Interviewer: The target is a helix-turn-helix transcriptional regulator from Bacteria, with this sequence: MGESPITLGKLIKSARLEAGLTQDNLATRVGVTSRYIMAIENENKYPSIQVLSKIICTLKISADTIFYPEMQHKTVMTPTY
The starting binder is a 70-residue minibinder: SNKDKKKLIIKAALDTLEEAVEIAINILGVSADDGDDDADPDSPASKIWAKILEPAIERASKKIKEIENS

In silico complex, binder last:
């Protein structure tokens, strides 16, 4: 019964580590400072809507590359007419 | 395997948070192009954002526990 709730910072940290990214790597890809990422993960800062959107996209692309490497390179050859 | 479960947990959590972002954009009318390091945490928009995000974190937590227990 004494389980701690999962925080946003813990979710982002877990996802970042699973994607194999450092805080600096994530910050660079998102366009924020490393301090901003650290505040989200460790200081319970809520990112802005736009920053969280970029974090999610970055982490999902990195995770999908690990799961589905051949799917990211799929070329669709459909006749237009 | 436990590694496959962890990756599924993380993807489910990210999908849930992405839904929260989409809801917030629709309600608050903000552009995804704004990178804002200086967002005022006391603004009404930031308070509304927190009220959207907190339930999404709870939903993600429930999905995580369900996957772990399956």
């Amino acid at each position: 019964m004494g389980e701690s709730p999962i925080t946003l910072g813990k979710l982002i940290k877990s996802a970042r580590l699973e994607a194999g990214l450092t805080q600096d790597n994530l910050a660079t890809r998102v366009g924020v400072t490393s301090r901003y990422i650290m505040a989200i993960e460790n200081e319970n800062k809520y990112p802005s809507i736009q920053v969280l959107s970029k974090i999610i996209c970055t982490l999902k692309i990195s995770a999908d590359t690990i799961f589905y490497p051949e799917m990211q390179h799929k070329t669709v050859m459909t006749p237009t007419y | 395997s436990n590694k496959d479960k962890k990756k599924l947990i993380i993807k489910a959590a990210l999908d849930t948070l992405e839904e929260a972002v989409e809801i917030a954009i629709n309600i608050l009318g903000v552009s995804a192009d704004d990178g804002d390091d200086d967002a005022d945490p006391d603004s009404p928009a930031s308070k509304i954002w927190a009220k959207i995000l907190e339930p999404a974190i709870e939903r993600a937590s429930k999905k995580i526990k369900e996957i772990e227990n399956s």

Designer: Nothing here is measured: the structures are predicted, and each effect on binding is a computed judgment drawn from how a structure prediction model rates the interface.

Interviewer: The first design carries two mutations, D37->L in the binder's interhelix loop and I64->T late in its helix 2. What do the old residues touch, and what happens?

Designer: D37 has no lasting contact with the target, while I64 packs against the target's I6. Predicted affinity rises, so this becomes the best design so far. L37 now packs on the target's S48 and I49, and T64 still reaches I6. A likely reason is that a greasy leucine suits I49 better than a charged aspartate does, though the two mutations aren't separated.

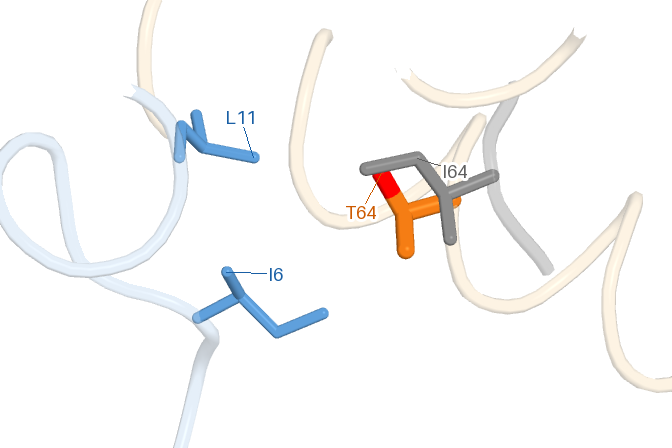
I64->T on the binder, old side chain gray and new one orange, with the target's I6 and L11 in blue. The close-ups each come from a single predicted structure, whose polar contacts are dashed; the text follows the consensus of the predictions, so the two can differ.

Interviewer: Next, K6->R and E18->A, both in helix 1.

Designer: K6 lies against the target's E18. The binder's own E18 packs on the target's I56 and forms a salt bridge with its K60. Computed binding stays about level, so neither mutation is carried forward. R6 gains a salt bridge with the target's E18, while A18 keeps I56 but gives up K60. One charge pair replacing another may explain the balance.

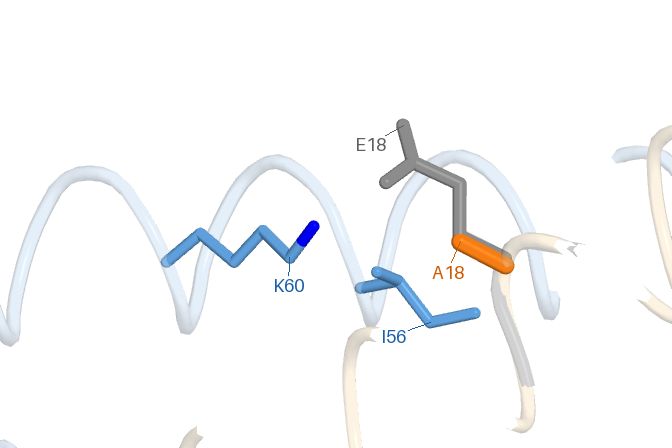
E18->A on the binder, with the target's I56 and K60.

Interviewer: Then D33->E in the loop, with E54->K in helix 2.

Designer: D33 only grazes the target's Q50. E54 hydrogen-bonds to the target's Y46 and packs on it. This design ranks far lower and is dropped. Neither new residue holds a steady contact, and the neighboring I57 also loses Y46. K54 reverses the charge beside Y46, which probably hurts, but D33->E may share the blame.

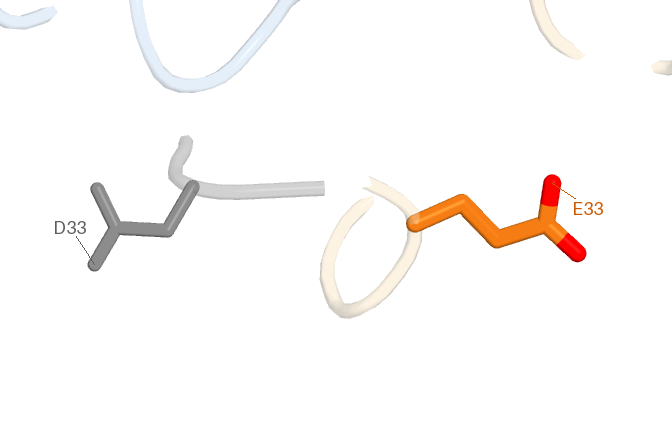
D33->E, with the old binder laid onto the new pose; no target residue is close enough to be drawn.

Interviewer: Position 54 again: E54->F, together with D34->Q in the loop.

Designer: E54 has the same hydrogen bond and packing with Y46; D34 has no steady partner. By the model, this design is much less likely to bind, and the best design so far stands. The prediction can't place the binder reliably, so there are no new contacts to read. Phenylalanine lacks glutamate's charge and can't hydrogen-bond through its side chain, a plausible part of the problem.

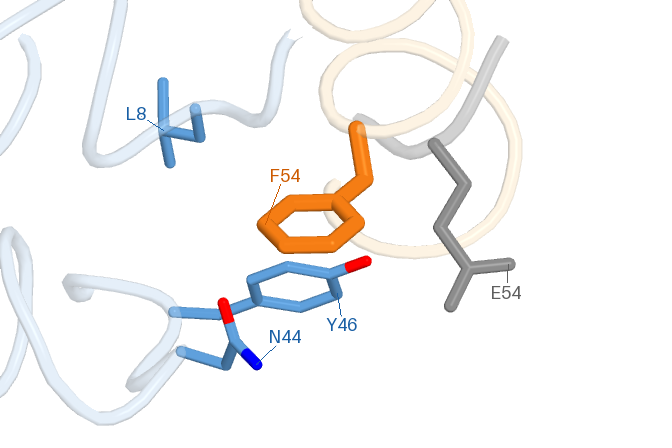
E54->F, with the variant laid onto the earlier design's pose, near the target's L8, N44 and Y46.

Interviewer: K7->S in helix 1 and V30->E, where the loop begins?

Designer: K7 packs on the target's F67, and V30 has no steady contact in the best design so far. Predicted affinity falls, and both mutations are left behind. S7 turns to the target's E18, with a hydrogen bond, and gives up F67. E30 finds no partner. Elsewhere, W49 loses its hydrogen bond to the backbone of the target's P47. Serine may simply be too short to cover F67.

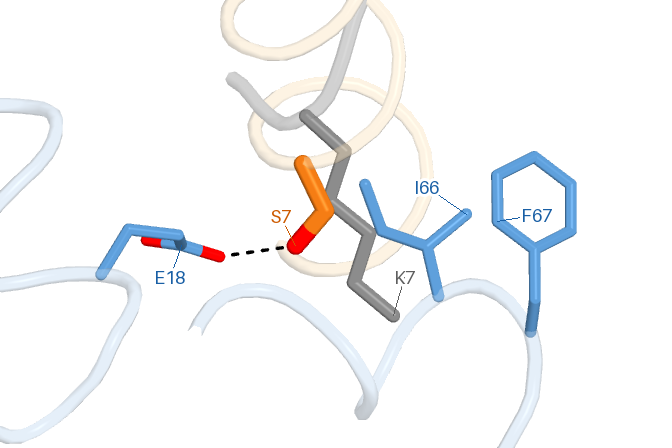
K7->S on the binder, with the target's E18, I66 and F67.

Interviewer: Now three at once: K7->L, D38->Y in the loop and E54->V.

Designer: K7 covers F67, D38 hydrogen-bonds to the target's Y36 and packs on it, and E54 does the same with Y46. The combination is predicted to destabilize the complex severely, so it goes no further. No trustworthy placement emerges, which leaves the contacts unknown. Two acidic side chains disappear together, a likely cost, but the three mutations can't be told apart.

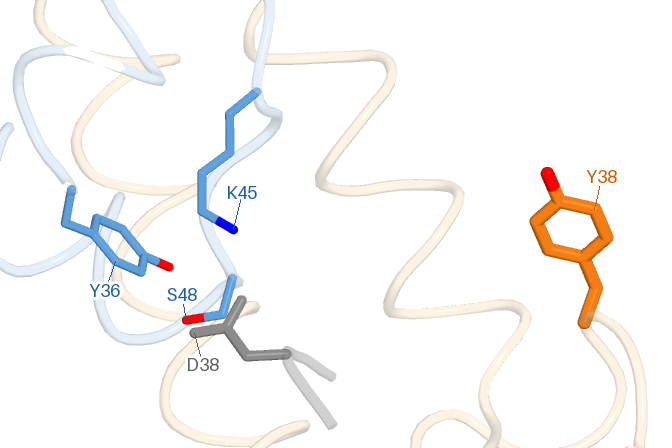
D38->Y, with the variant laid onto the earlier design's pose, near the target's Y36, K45 and S48.

Interviewer: What about V30->F with W49->Y, the second of these in helix 2?

Designer: V30 still lacks a steady contact. W49 is busy: its side chain hydrogen-bonds to the backbone of P47 and packs on the target's S48, I49 and L52. Computed binding drops sharply, and W49 stays. Again the model settles on no dependable pose. Tyrosine is smaller than tryptophan and may fill this site less well, though F30 could also be at fault.

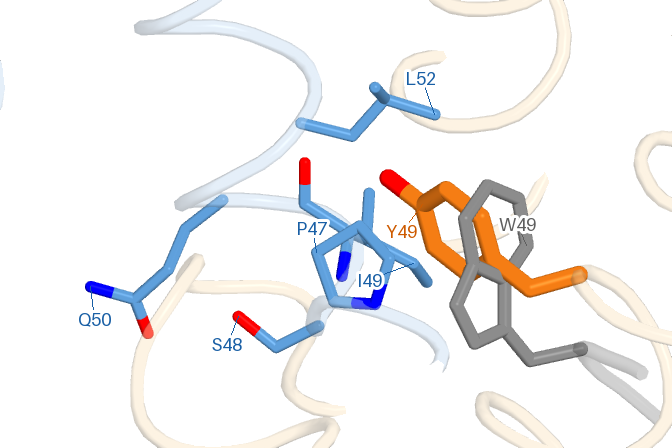
W49->Y, with the variant laid onto the earlier design's pose, near the target's P47, S48, I49, Q50 and L52.

Interviewer: K7->A and L53->Q?

Designer: K7 packs on F67, and L53, in helix 2, packs on Y46. The pair ranks far below the best design so far and is discarded. A7 still reaches F67, and Q53 touches both L8 and Y46 on the target. The losses are elsewhere: L37 from I49, D38 from Y36, W49 from S48. A polar glutamine in a greasy spot is a reasonable suspect, but not a proven one.

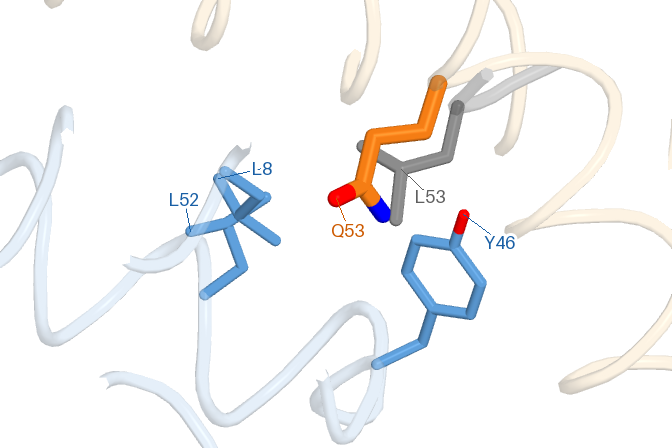
L53->Q on the binder, with the target's L8, Y46 and L52.

Interviewer: K6->R returns, now with I10->A in helix 1 and D36->P in the loop.

Designer: K6 packs on the target's E18, I10 packs on its A15 and E18, and D36 has no steady contact. This one is more likely to bind, by the model, and all three mutations are carried forward. A10 keeps both of I10's contacts, while R6 and P36 make only glancing ones. A60 now packs on the target's L11 and K65 on its I6, although D38 loses Y36. Proline may stiffen the loop, but the contacts don't settle what drives the gain.

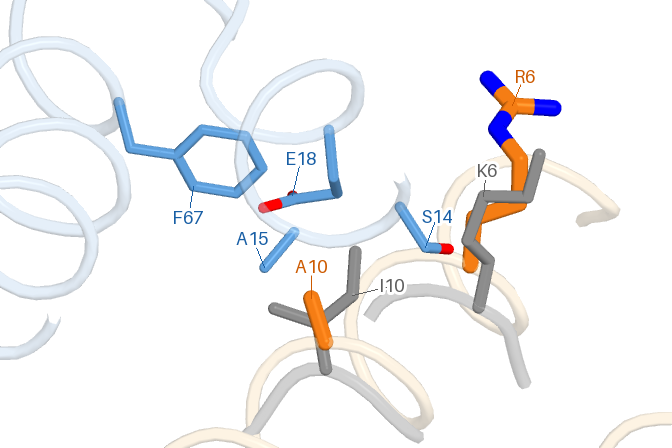
I10->A and K6->R on the binder, with the target's S14, A15, E18 and F67.

Interviewer: On that new background, D38->E and A39->Y, neighbors in the loop.

Designer: D38 now only brushes the target's Y36 and S48, and A39 touches nothing steadily. Predicted affinity climbs again, so both mutations join the best design so far. E38 forms a salt bridge with the target's K45, and the backbone of P36 hydrogen-bonds to S48. Y39 has no steady contact, and I57 lets go of Y46. The longer acidic side chain probably helps by reaching the lysine; Y39's share is unclear.

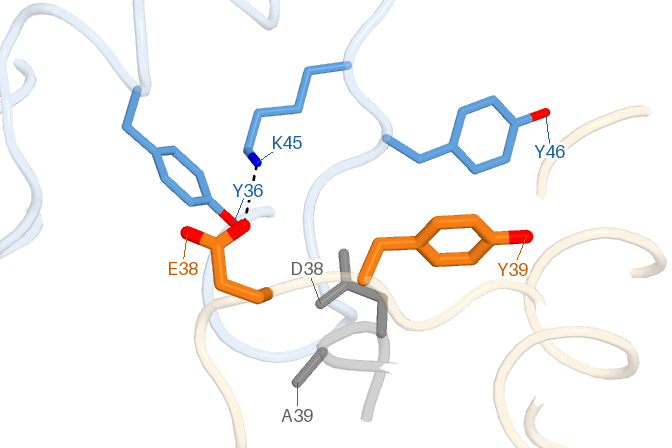
D38->E and A39->Y, with the old binder laid onto the new pose, near the target's Y36, K45 and Y46.

Interviewer: L17->M in helix 1, with V30->G and E38->Q?

Designer: L17 packs on the target's L8 and I56, V30 grazes I49 and Q50, and E38 holds K45. The result is a large fall in computed binding, and none of the three is kept. M17 actually touches more, adding I12 and L52. Q38, however, has no steady contact, and the backbone hydrogen bonds from S31 to Q50 and from P36 to S48 vanish. Neutral glutamine can't form the salt bridge with K45, which may be one cause of several.

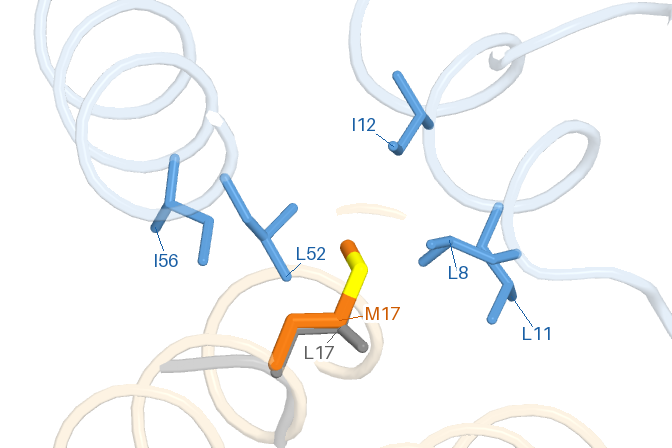
L17->M on the binder, with the target's L8, L11, I12, L52 and I56.

Interviewer: Two in helix 2: I57->G and A60->P.

Designer: I57 packs on the target's L8, and A60 on its L11. The complex is predicted to be strongly destabilized, so the helix stays as it was. The model gives no reliable pose to inspect. Glycine and proline both tend to disrupt helices, and glycine also removes the greasy side chain, so either mutation could do harm.

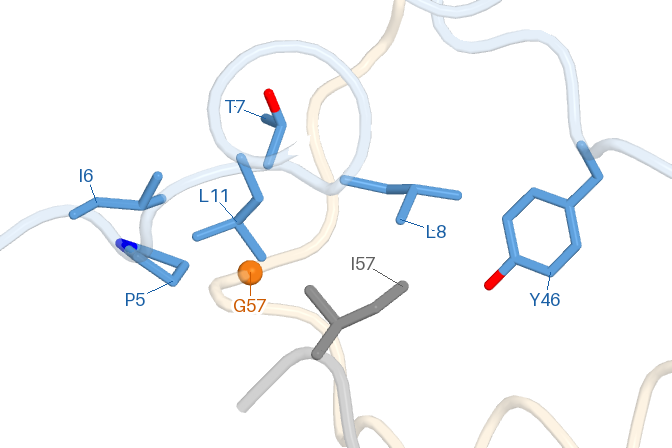
I57->G, with the variant laid onto the earlier design's pose, near the target's P5, I6, T7, L8, L11 and Y46.

Interviewer: P36->A and E38->N, back in the loop?

Designer: P36 hydrogen-bonds to S48 through its backbone, and E38 pairs with K45. This design ranks lower, and the best design so far is unchanged. A36 merely grazes Q50, and N38 has no steady contact. I57 regains Y46, evidently not enough to compensate. Asparagine is neutral, so losing the charge pair with K45 is a fair explanation, with P36->A possibly contributing.

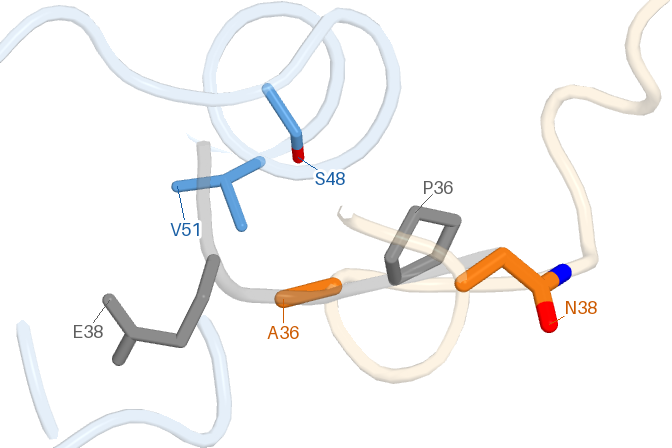
P36->A and E38->N, with the old binder laid onto the new pose, near the target's S48 and V51.

Interviewer: V21->A in helix 1 and L53->I in helix 2.

Designer: V21 packs on the target's L52 and S53, and L53 on Y46. By the model, binding becomes much less likely, and both old residues remain. A21 makes only light contact with I49 and I56, while I53 shifts to L52. E54 no longer packs on Y46, and E38 loses K45. Alanine is probably too small to replace valine here, but the effects can't be divided between the two sites.

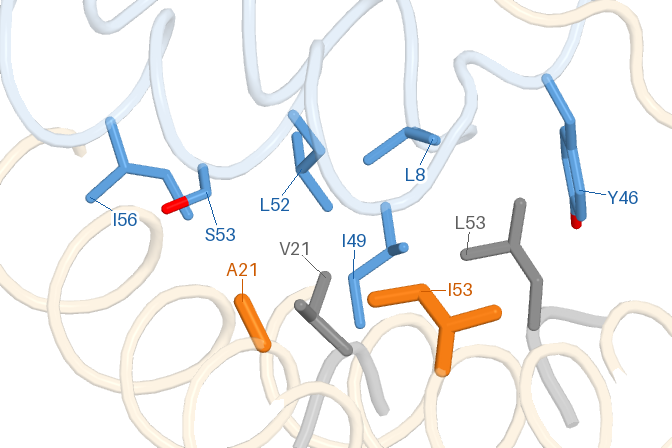
V21->A and L53->I on the binder, with the target's L8, Y46, I49, L52, S53 and I56.

Interviewer: A10->S and L17->P, both in helix 1?

Designer: A10 packs on the target's A15 and E18, and L17 on its L8 and I56. Predicted affinity collapses, and the design is abandoned. No pose can be trusted. Proline in the middle of a helix usually breaks it, so L17->P is the likelier culprit, although A10->S isn't tested alone.

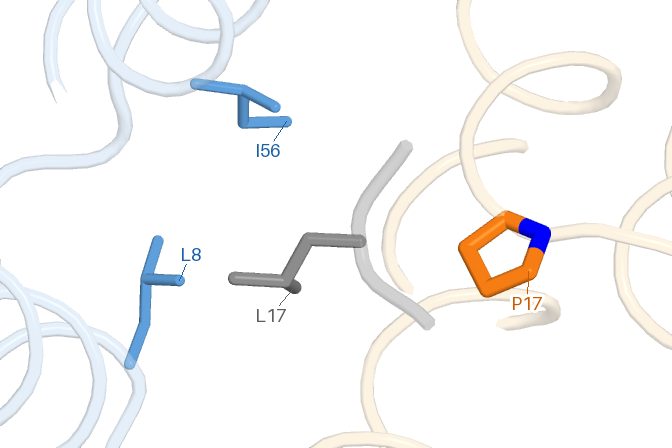
L17->P, with the variant laid onto the earlier design's pose, near the target's L8 and I56.

Interviewer: Three more: R6->Q and K11->M in helix 1, plus V30->A.

Designer: R6 now packs on the target's E18 and forms a salt bridge with it. K11 skims F67 and Y68, and V30 skims I49 and Q50. The trio is predicted to weaken the complex, so R6, K11 and V30 are retained. Q6 still packs on E18 but can't form the salt bridge, M11 packs on K60, and A30 has no steady contact. The missing charge pair is a sensible, unproven reason.

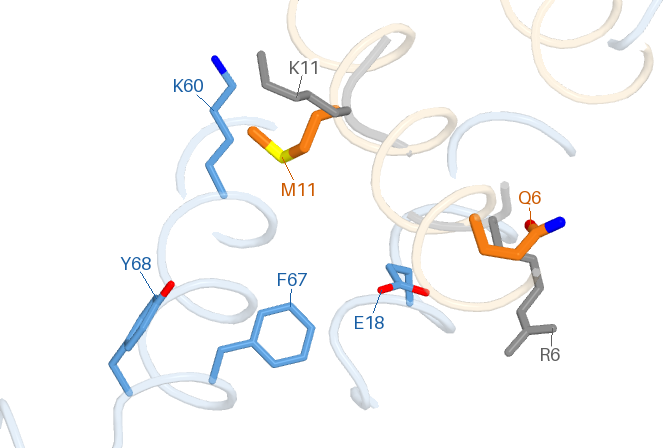
K11->M and R6->Q on the binder, with the target's E18, K60, F67 and Y68.

Interviewer: L17->V, G35->S in the loop, and E54->Y?

Designer: L17 packs on L8 and I56, G35 barely meets Q50, and E54 hydrogen-bonds to Y46 and packs on it. Computed binding goes down steeply, and nothing is carried forward. Yet V17 keeps both partners and adds L52, and Y54 keeps both its hydrogen bond and its packing. Nearby, L53 loses Y46, W49 loses S48, and the P36 backbone bond to S48 goes. The contacts at the mutated sites don't explain so large a drop.

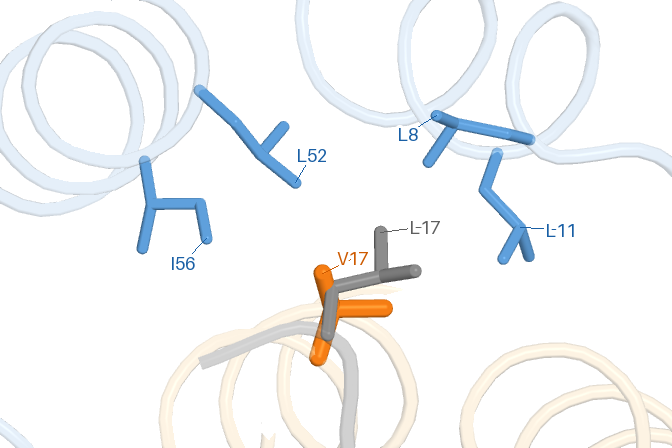
L17->V on the binder, with the target's L8, L11, L52 and I56.

Interviewer: And L14->Y in helix 1 with D33->L in the loop?

Designer: L14 packs on the target's A15, I56, L59 and K60, and the backbone of D33 hydrogen-bonds to K54. This design ranks lower than the best design so far and isn't adopted. Y14 holds on to K60 alone, and L33 just grazes Q50. Tyrosine may be too bulky or too polar for leucine's pocket, while the lost loop bond could add to the cost.

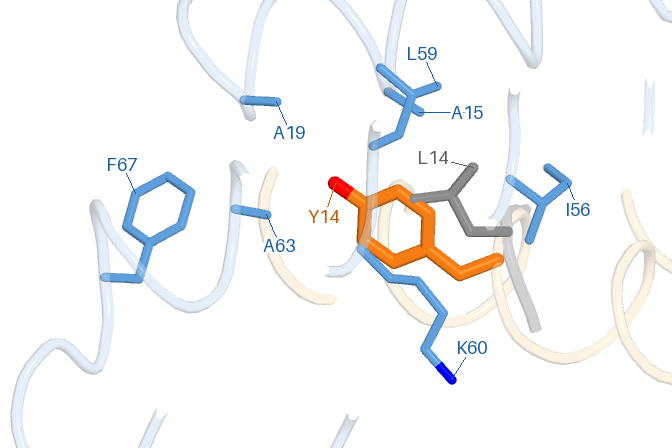
L14->Y on the binder, with the target's A15, A19, I56, L59, K60, A63 and F67.

Interviewer: So which design finishes on top?

Designer: The one with D38->E and A39->Y, built on the two earlier gains. It is predicted to bind far better than the start, and its modelled interface is confident. It differs by K6->R, I10->A, D36->P, D37->L, D38->E, A39->Y and I64->T: SNKDKRKLIAKAALDTLEEAVEIAINILGVSADDGPLEYDPDSPASKIWAKILEPAIERASKKTKEIENS

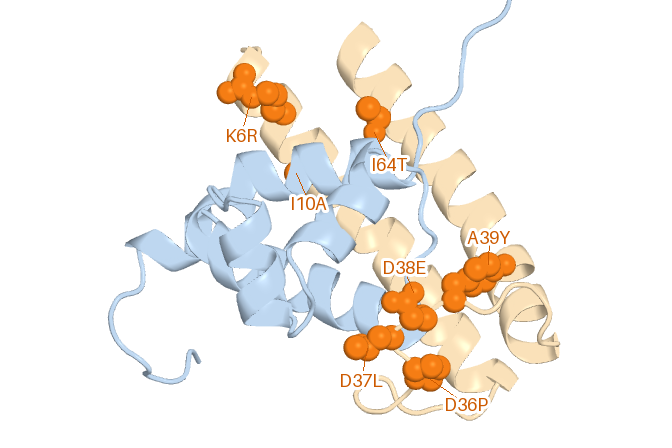
The whole final complex, target pale blue and binder pale orange, with the side chains that differ from the start as orange spheres.

Interviewer: What does this target want from a binder?

Designer: The predictions favor a greasy core framed by matched charges. In helix 1, L14, L17 and V21 cover the target's L8, A15, I56, L59 and L52. Every replacement tried at those three positions sits in a losing design, even those that keep contacts. A small alanine suffices at position 10.

In helix 2, the predictions favor keeping W49 against P47, S48, I49 and L52, and L53 and E54 against Y46. Lysine, phenylalanine, valine and tyrosine at position 54 all come with large predicted losses, though never alone. I57 and A60 meet L8 and L11, and T64 is enough for I6.

For charge, an acid at position 38 suits K45, and both neutral replacements tried there accompany a loss. D15 and E18 pair with K60, but E18->A with K6->R comes out level, so that second acid may be dispensable. R6 suits the target's E18.

In the loop, P36 and L37 belong to the gains, and no replacement of V30 helps. What to avoid is proline or glycine within the helices, polar side chains in the greasy core, and loss of the acids facing K45 and Y46. Since most mutations arrive together, these are leads to test one at a time, not settled rules.